# An antibody Fv against an actinomycete recombinase family protein

The target was a recombinase family protein from Actinomycetes, possibly a single domain of it.

Target sequence: MSWASPAQGRRGRPRQCPDEVLARVARLRAAGARLTDICSDMNAAGIATPGGGRTWWPSHVHRLLRTVDGEQQLALARTEVADR

The binder was an antibody Fv with a heavy chain (HC) and a light chain (LC).

Starting sequences: VH: QVQLVQSGAEVKKPGSSVKVSCKASGGSFSNSVFGWVRQAPGQGLEWVGSVFPIFDILNYARKFQGRVTITADKSSNIAYMELTSLRFEDTAVYYCARREVPKNPDDDDDDDDEKEVWGQGTTVTVSS VL: QSALTQPPSASGSPGQSVTISCTGTYNDVVDFDLVSWYQQHAGKVPKLMIFEVSKRPSGVPDRFSGSKSGNTASLTVSGLQAEDEADYYCSSTNLSTGQKVFGGGTKLTVL

In silico complex, binder last:
């Protein structure tokens, strides 16, 4: 069933995670940050969850990172860490 | 129906190599992580490594680094694991397992499900 | 030695509950938010029973439940039945490294 998507990032509606948010989360995790610390970082920055919620929990982080794009960003970030 | 069918049992000599295949049907081959897990007789499960075919993302357990090569052939929907320089302790059943990776995160816990499918196993016996 | 420690055995009588522990070290390379539990009957392939600590795949009875506290995950099997007699393995995936590890396994006996 085809529905019109919201044209902008309104809170409370599901949206694709912005690439920069995904990359930020992936880099923090590959560097060894705990999931709870990543949540604290996202919450302090006021960044909405991928589903448009206001509060990040560890489940939001690992669900985001276990997506097709999340796996790619994690792999890229791991390579950056290994090359240091 | 999502299924994984593995190649048949192998008897190998020490120092040789084995290549086990895992043919997948159903689901999206490219968007699935294929993991390899082995189990020596009377022992527990041991992770060997994995491949995510869409980006060729490889992860190998440290114990197997340098002896294992995992590949995926998207045109035939077959994942492979090759183990070289075989030793007696490599005698085990080798399983492939498949987890389909979603394109978007799902915030709705009510629909949360994980489908993990295992092949039937391939017995590799290393014997002189 | 596995990075995840399980008791080698556990037992219970029909209708009772049994809990199997899976312990890693704090800040080790494992992710305790991504703990899974597998059931393996003798001679059979492993079956995923729990993922992401506490979630059940479709078709797994709700008498199997998971939880965690700190670096210890737990599988609880309530209403124990004879068919629950099997080996149980925890596993964890470390998103930082891409490594997966299994615990050593627990043989559950139904008395």
């Amino acid at each position: 069933m085809s529905w019109a998507s919201p044209a902008q990032g309104r809170r409370g509606r599901p949206r694709q995670c912005p690439d920069e948010v995904l990359a930020r989360v992936a880099r923090l995790r590959a560097a060894g940050a705990r999931l709870t610390d990543i949540c604290s970082d996202m919450n302090a920055a006021g960044i909405a969850t991928p589903g448009g919620g206001r509060t990040w929990w560890p489940s939001h982080v690992h669900r985001l990172l276990r997506t097709v794009d999340g796996e790619q960003q994690l792999a890229l970030a791991r390579t950056e860490v290994a090359d240091r | 129906q999502v299924q994984l069918v593995q190649s048949g049992a192998e008897v190998k000599k020490p120092g040789s190599s084995v290549k086990v295949s895992c043919k997948a049907s159903g689901g999206s081959f490219s968007n699935s992580v294929f993991g390899w897990v082995r189990q020596a007789p009377g022992q527990g499960l041991e992770w060997v490594g994995s491949v995510f075919p869409i980006f060729d993302i490889l992860n190998y357990a440290r114990k197997f680094q340098g002896r294992v090569t995992i590949t995926a052939d998207k045109s035939s929907n077959i994942a492979y694991m090759e183990l070289t320089s075989l030793r007696f302790e490599d005698t085990a059943v080798y399983y492939c397992a498949r987890r389909e990776v979603p394109k978007n995160p799902d915030d709705d816990d009510d629909d949360d499900d994980e489908k993990e499918v295992w092949g039937q196993g391939t017995t590799v016996t290393v014997s002189s | 030695q596995s990075a995840l420690t399980q008791p080698p055995s556990a037992s219970g009588s029909p209708g009772q509950s049994v809990t199997i522990s899976c312990t890693g070290t704090y800040n080790d390379v494992v992710d305790f938010d991504l703990v899974s539990w597998y059931q393996q009957h003798a001679g059979k392939v492993p079956k995923l029973m729990i993922f992401e600590v506490s979630k059940r795949p479709s078709g797994v009875p709700d008498r199997f439940s998971g939880s965690k506290s700190g670096n210890t995950a737990s599988l609880t099997v309530s209403g124990l039945q004879a068919e629950d007699e099997a080996d149980y393995y925890c596993s964890s995936t470390n998103l930082s490294t891409g490594q997966k590890v299994f615990g050593g396994g627990t043989k559950l006996t139904v008395l």

The site was largely helical and rich in arginine, including R29, R34, R63 and R66, with nonpolar side chains such as L35, L64 and V68 among them. Numbering runs sequentially along each chain rather than by an antibody scheme, and residues without an HC or LC label belong to the target. Structures and the effects of every change were inferred by computation, not measured.

## HC P to V at position 105 and D to E at position 112

With these two changes in CDR-H3, predicted binding rose. HC P105 had rested against P50, L64 and T67, and valine met P50, R63 and T67. HC E112 kept the aspartate's salt bridge to R63 and also packed against it, plausibly through its extra methylene. Neither change could be credited alone, and both were carried forward.

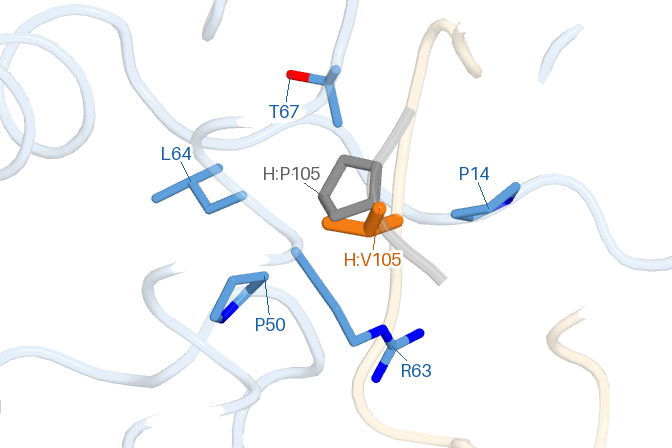
HC P to V at position 105 near P50, R63, L64 and T67, with the old side chain gray, the new one orange and target residues blue. The close-ups each come from a single predicted structure, whose polar contacts are dashed; the text follows the consensus of the predictions, so the two can differ.

## HC F to S at position 55 and LC L to H at position 34

This candidate was predicted to fall far short of the best design so far. HC F55 had covered V68 and Q72, while LC L34 had lain against H62 and R66. Both nonpolar contacts were exchanged for polar groups, but the model could not place the binder reliably, leaving the cause unresolved.

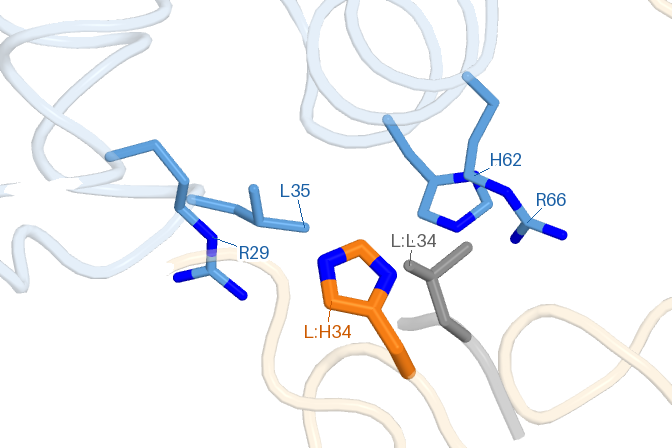
LC L to H at position 34, with R29, L35, H62 and R66.

## LC L to A at position 95

Alanine here in CDR-L3 was probably indistinguishable from the best design so far in predicted binding. Leucine had reached H62, L65 and L74. Alanine sat against R29 and G32, retaining the backbone hydrogen bond to R78. A new hydrogen bond from LC D33 to the L35 backbone may have offset the losses. Leucine stayed.

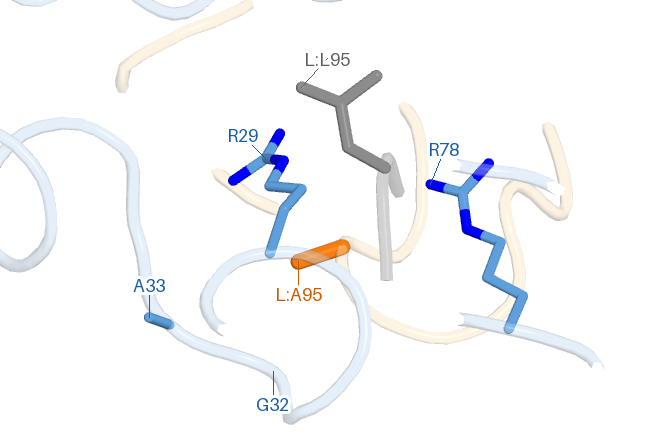
LC L to A at position 95 near R29, G32 and R78, with the old binder laid onto the new pose.

## LC L to N at position 34

Given asparagine in this CDR-L1 position, predicted binding dropped. The amide made a hydrogen bond to H62 but gave up leucine's packing on R66. A polar bond, which competes with water, apparently did not repay the loss of nonpolar surface.

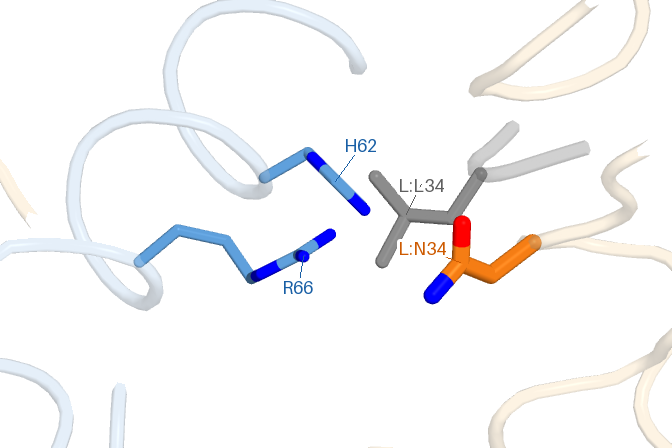
LC L to N at position 34, beside H62 and R66.

## HC V to E at position 105 and D to S at position 107

With both in place, the modelled binder underperformed the best design so far. HC E105 left P50, R63 and T67 for Q16 and C17. HC D107 had hydrogen-bonded to T49, H60 and the G51 backbone, whereas serine only grazed R13 and R15. Either change could have dislodged the loop.

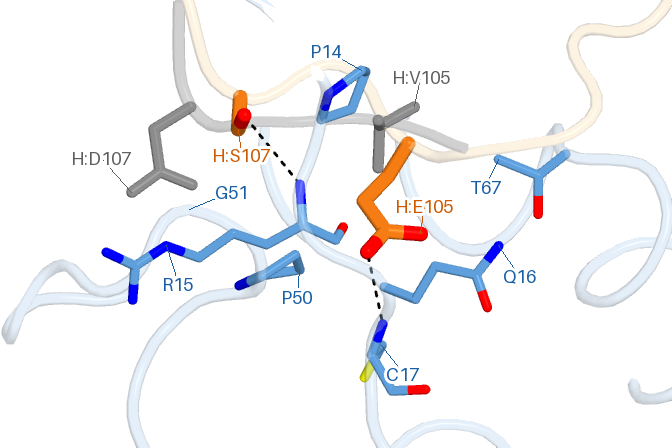
HC V to E at position 105 and D to S at position 107, with R15, Q16, C17, P50, G51 and T67.

## LC L to I at position 95

Isoleucine was predicted to bind more loosely than the best design so far. It kept the backbone bond to R78 but traded H62, L65 and L74 for R29. As the two residues are isomers, shape was the likely issue: isoleucine branches closer to the backbone.

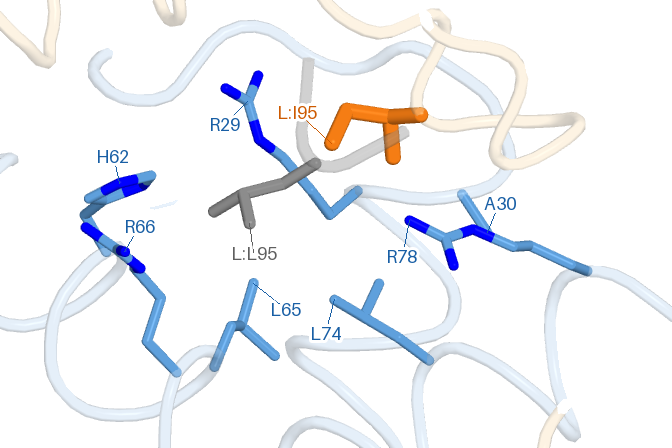
LC L to I at position 95, with R29, H62, L65, L74 and R78.

## LC T to I at position 93

Computed binding rose with this CDR-L3 change. Threonine had made no consistent target contact, and isoleucine merely brushed R66, while HC V105 lost touch with P50. These contacts did not explain the gain. The change was carried forward.

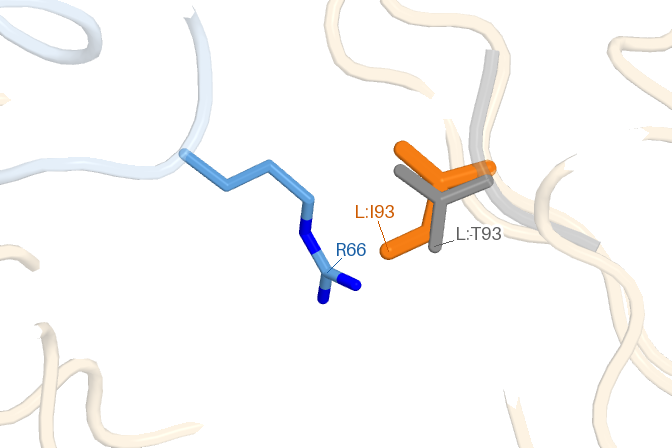
LC T to I at position 93, near R66.

## LC D to E at position 31

With glutamate in place, the candidate matched the best design so far in the predictions. The salt bridge to R29 survived and packing on L35 was added, suggesting that either acid could serve this arginine. Aspartate was retained.

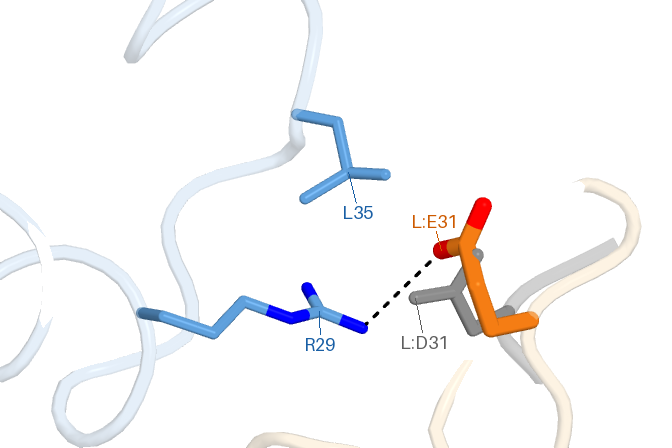
LC D to E at position 31, with R29 and L35.

## HC N to D at position 104 and LC L to A at position 95

This pair was predicted to bind far more loosely than the best design so far. HC position 104 stayed marginal, skimming Q16 and T67 instead of R15 and T67. LC A95 lost H62, L65 and L74, and neighbouring LC S96 let go of R29. This candidate alone could not apportion the decline.

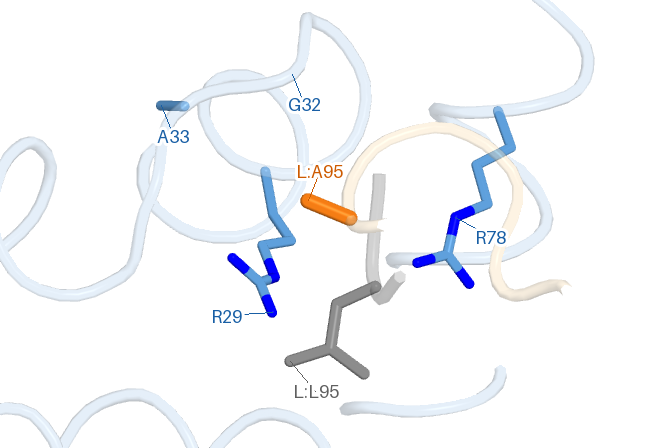
LC L to A at position 95 with R29, G32 and R78, the old binder being laid onto the new pose.

## LC L to A at position 95, alongside LC I93

With alanine as the only change, predicted binding dropped. The same leucine contacts disappeared, as did the hydrogen bond from LC S96 to the R29 backbone. A change that had been neutral was costly in this background. The decline was smaller than in the preceding candidate, suggesting that HC D104 had added harm there.

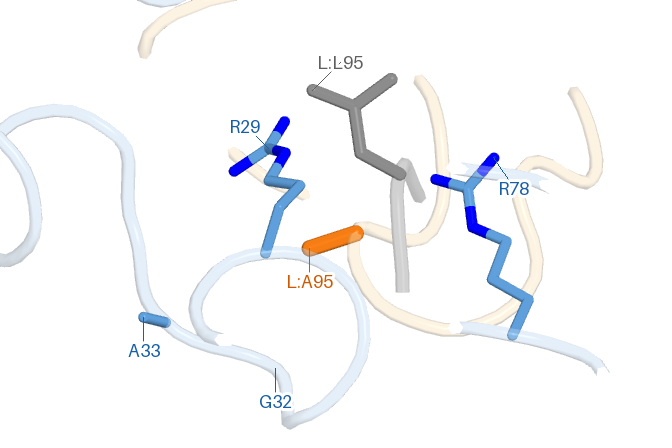
LC L to A at position 95 beside R29, G32, A33 and R78, with the old binder superposed on the new pose.

## LC D to S at positions 31 and 33

With two serines, the binder was expected to perform far below the best design so far. LC D31 had formed a salt bridge with R29, and LC D33 had packed against L35. No dependable bound arrangement emerged. Removing two negative charges opposite a basic surface was a plausible cause, though their shares were unknown.

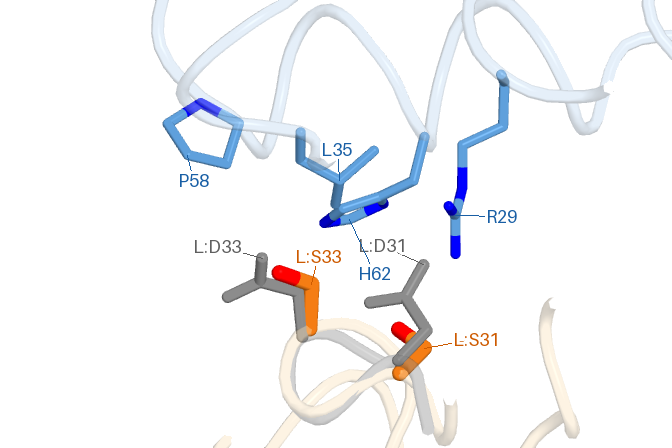
LC D to S at positions 31 and 33, laid onto the earlier design's pose, with R29, L35, P58 and H62.

## HC D to S at position 107 and LC L to P at position 34

This combination came out far looser in the model than the best design so far. HC S107 lost the aspartate's hydrogen bonds to T49, H60 and the backbone of G51 and G53, making only a backbone bond to R63. LC P34 touched H62 but not R66, and proline may also have constrained the loop. Either loss could have contributed.

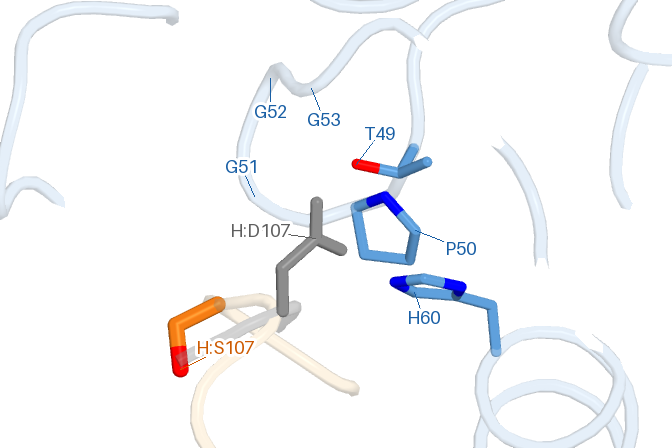
HC D to S at position 107, with T49, G51, G53 and H60.

## LC L to V at position 95

Given valine, predicted binding dropped steeply. Like isoleucine, it retained R29 packing and the backbone bond to R78 but missed H62, L65 and L74. Alanine had fared better despite being smaller, so branching near the backbone probably imposed a cost beyond lost reach.

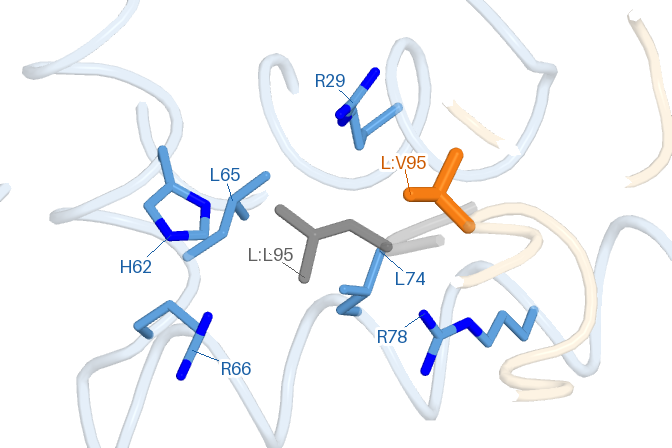
LC L to V at position 95, with R29, H62, L65 and L74.

## HC N to F at position 31

With phenylalanine in CDR-H1, the modelled binder was about level with the best design so far. The ring packed on V68, which asparagine had scarcely reached. The nonpolar pairing brought no clear gain, and the candidate was set aside.

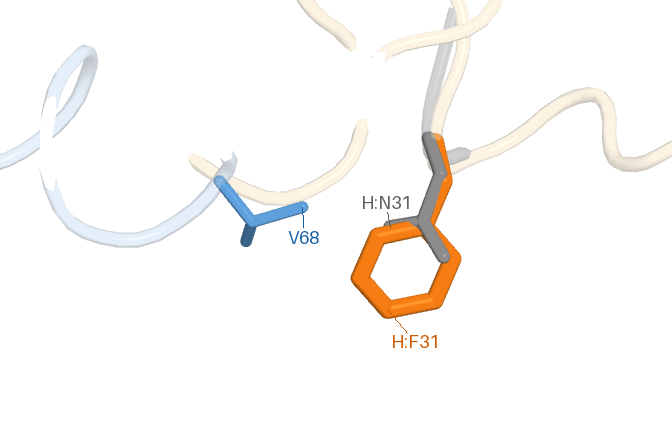
HC N to F at position 31, beside V68.

## HC D to I at position 107

Isoleucine was predicted to give looser binding than the best design so far. It packed on P50, H60, R63 and L64 and made a backbone bond to R63, but lost the aspartate's hydrogen-bond network. This isolated change suggested that a carboxylate, able to accept several hydrogen bonds, suited the spot better than nonpolar bulk.

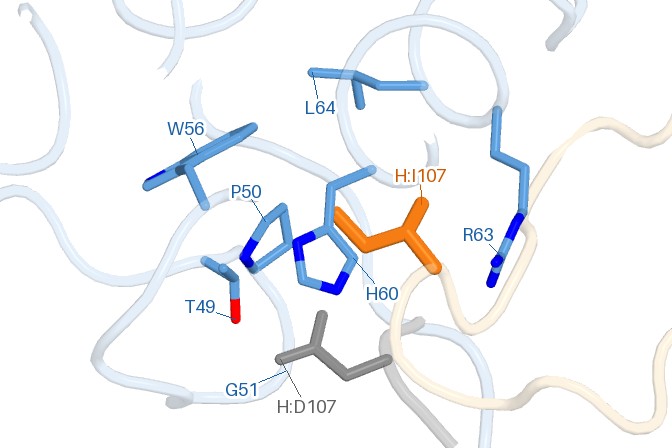
HC D to I at position 107, with T49, P50, G51, H60, R63 and L64.

## HC D to I at position 107 and D to Y at position 111

Computed binding dropped with this pair. HC I107 again exchanged the polar network for packing, here on P50 and H60. HC D111 had only skirted R63, and tyrosine found no lasting contact, offering no evident compensation.

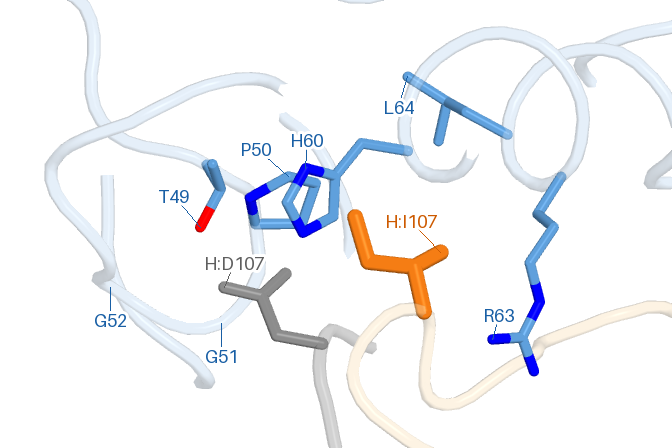
HC D to I at position 107, with T49, P50, G51 and H60.

## HC N to F at position 31 and LC Q to N at position 99

With both in place, the candidate was predicted to outbind the best design so far. HC F31 again packed on V68, while neither residue at LC position 99 made regular target contact. LC D31 gained packing on R29 and R34, although LC L34 lost R66. Since phenylalanine alone had been neutral, the LC change probably helped indirectly, by itself or in combination. Both were carried forward.

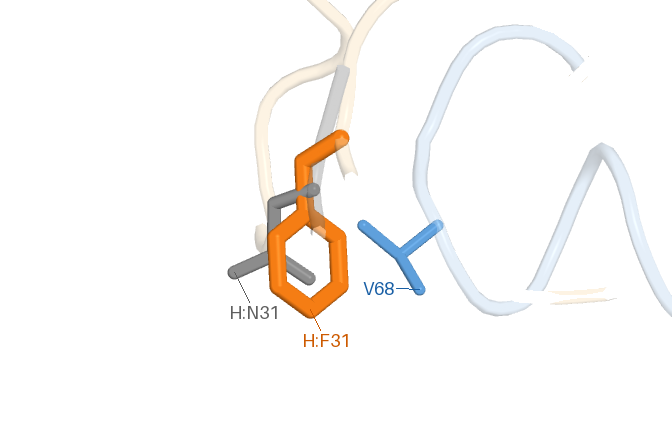
HC N to F at position 31, shown with V68.

## LC L to A at position 95, alongside HC F31 and LC N99

Alanine was again predicted to be looser than the best design so far. Leucine now lay against G32 and R34. Alanine contacted R29 and G32 and made a backbone bond to R78, but lost R34, and the salt bridge from HC E112 to R63 also vanished. Leucine's advantage therefore seemed not to depend on one set of neighbours.

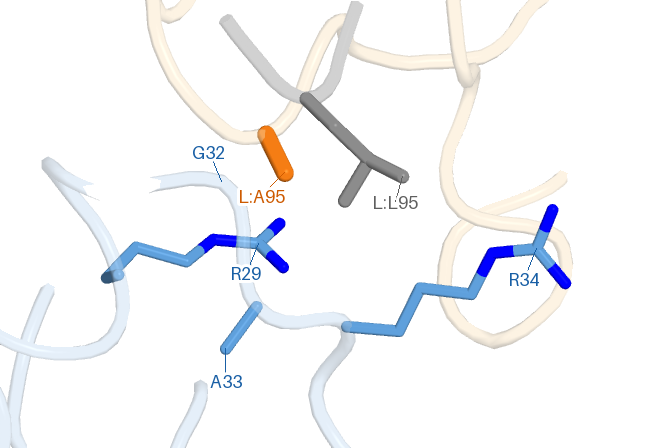
LC L to A at position 95, with R29, G32, A33 and R34.

## The final design

The best design overall carried HC F31, V105 and E112 with LC I93 and N99. Its interface was modelled with confidence, and its predicted binding was far better than that of the starting Fv.

Final sequences: VH: QVQLVQSGAEVKKPGSSVKVSCKASGGSFSFSVFGWVRQAPGQGLEWVGSVFPIFDILNYARKFQGRVTITADKSSNIAYMELTSLRFEDTAVYYCARREVPKNVDDDDDDEDEKEVWGQGTTVTVSS VL: QSALTQPPSASGSPGQSVTISCTGTYNDVVDFDLVSWYQQHAGKVPKLMIFEVSKRPSGVPDRFSGSKSGNTASLTVSGLQAEDEADYYCSSINLSTGNKVFGGGTKLTVL

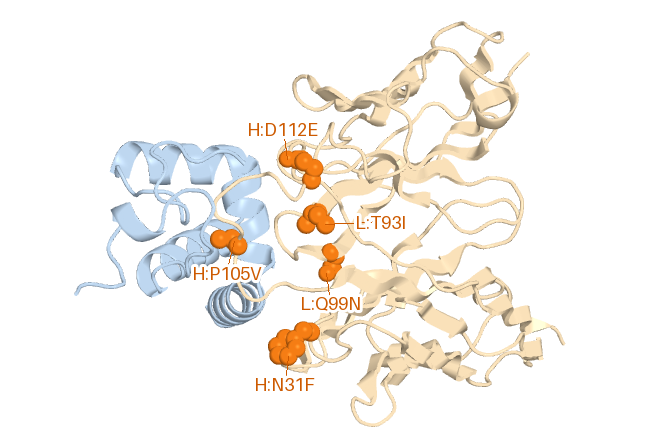
The final complex, with the target pale blue, the binder pale orange and side chains that differ from the start as orange spheres.

## What the predictions favored

The predictions favored acids opposite the target's arginines: HC E112 at R63, HC E114 at R66, LC D28 at R34 and LC D31 at R29, where glutamate also served. HC R99 supplied the reverse pairing with E71. Aspartate was preferred at HC position 107, although only its packing on G51 persisted in the final model.

Nonpolar side chains carried much of the remaining interface. HC F31, F55 and V101 gathered around V68, HC V105 lay against P50, R63, L64 and T67, and LC L34 met L35 and H62. Leucine was the most dependable residue at LC position 95. LC I93 and N99 belonged to favored designs for reasons the contacts left unclear.

The models argued against isoleucine or valine at LC position 95, and usually alanine too. They also disfavored asparagine at LC position 34, isoleucine at HC position 107 and removing both acids at LC positions 31 and 33. Serine at HC position 55 or 107 and glutamate at HC position 105 remained suspect, having been tried only alongside other changes.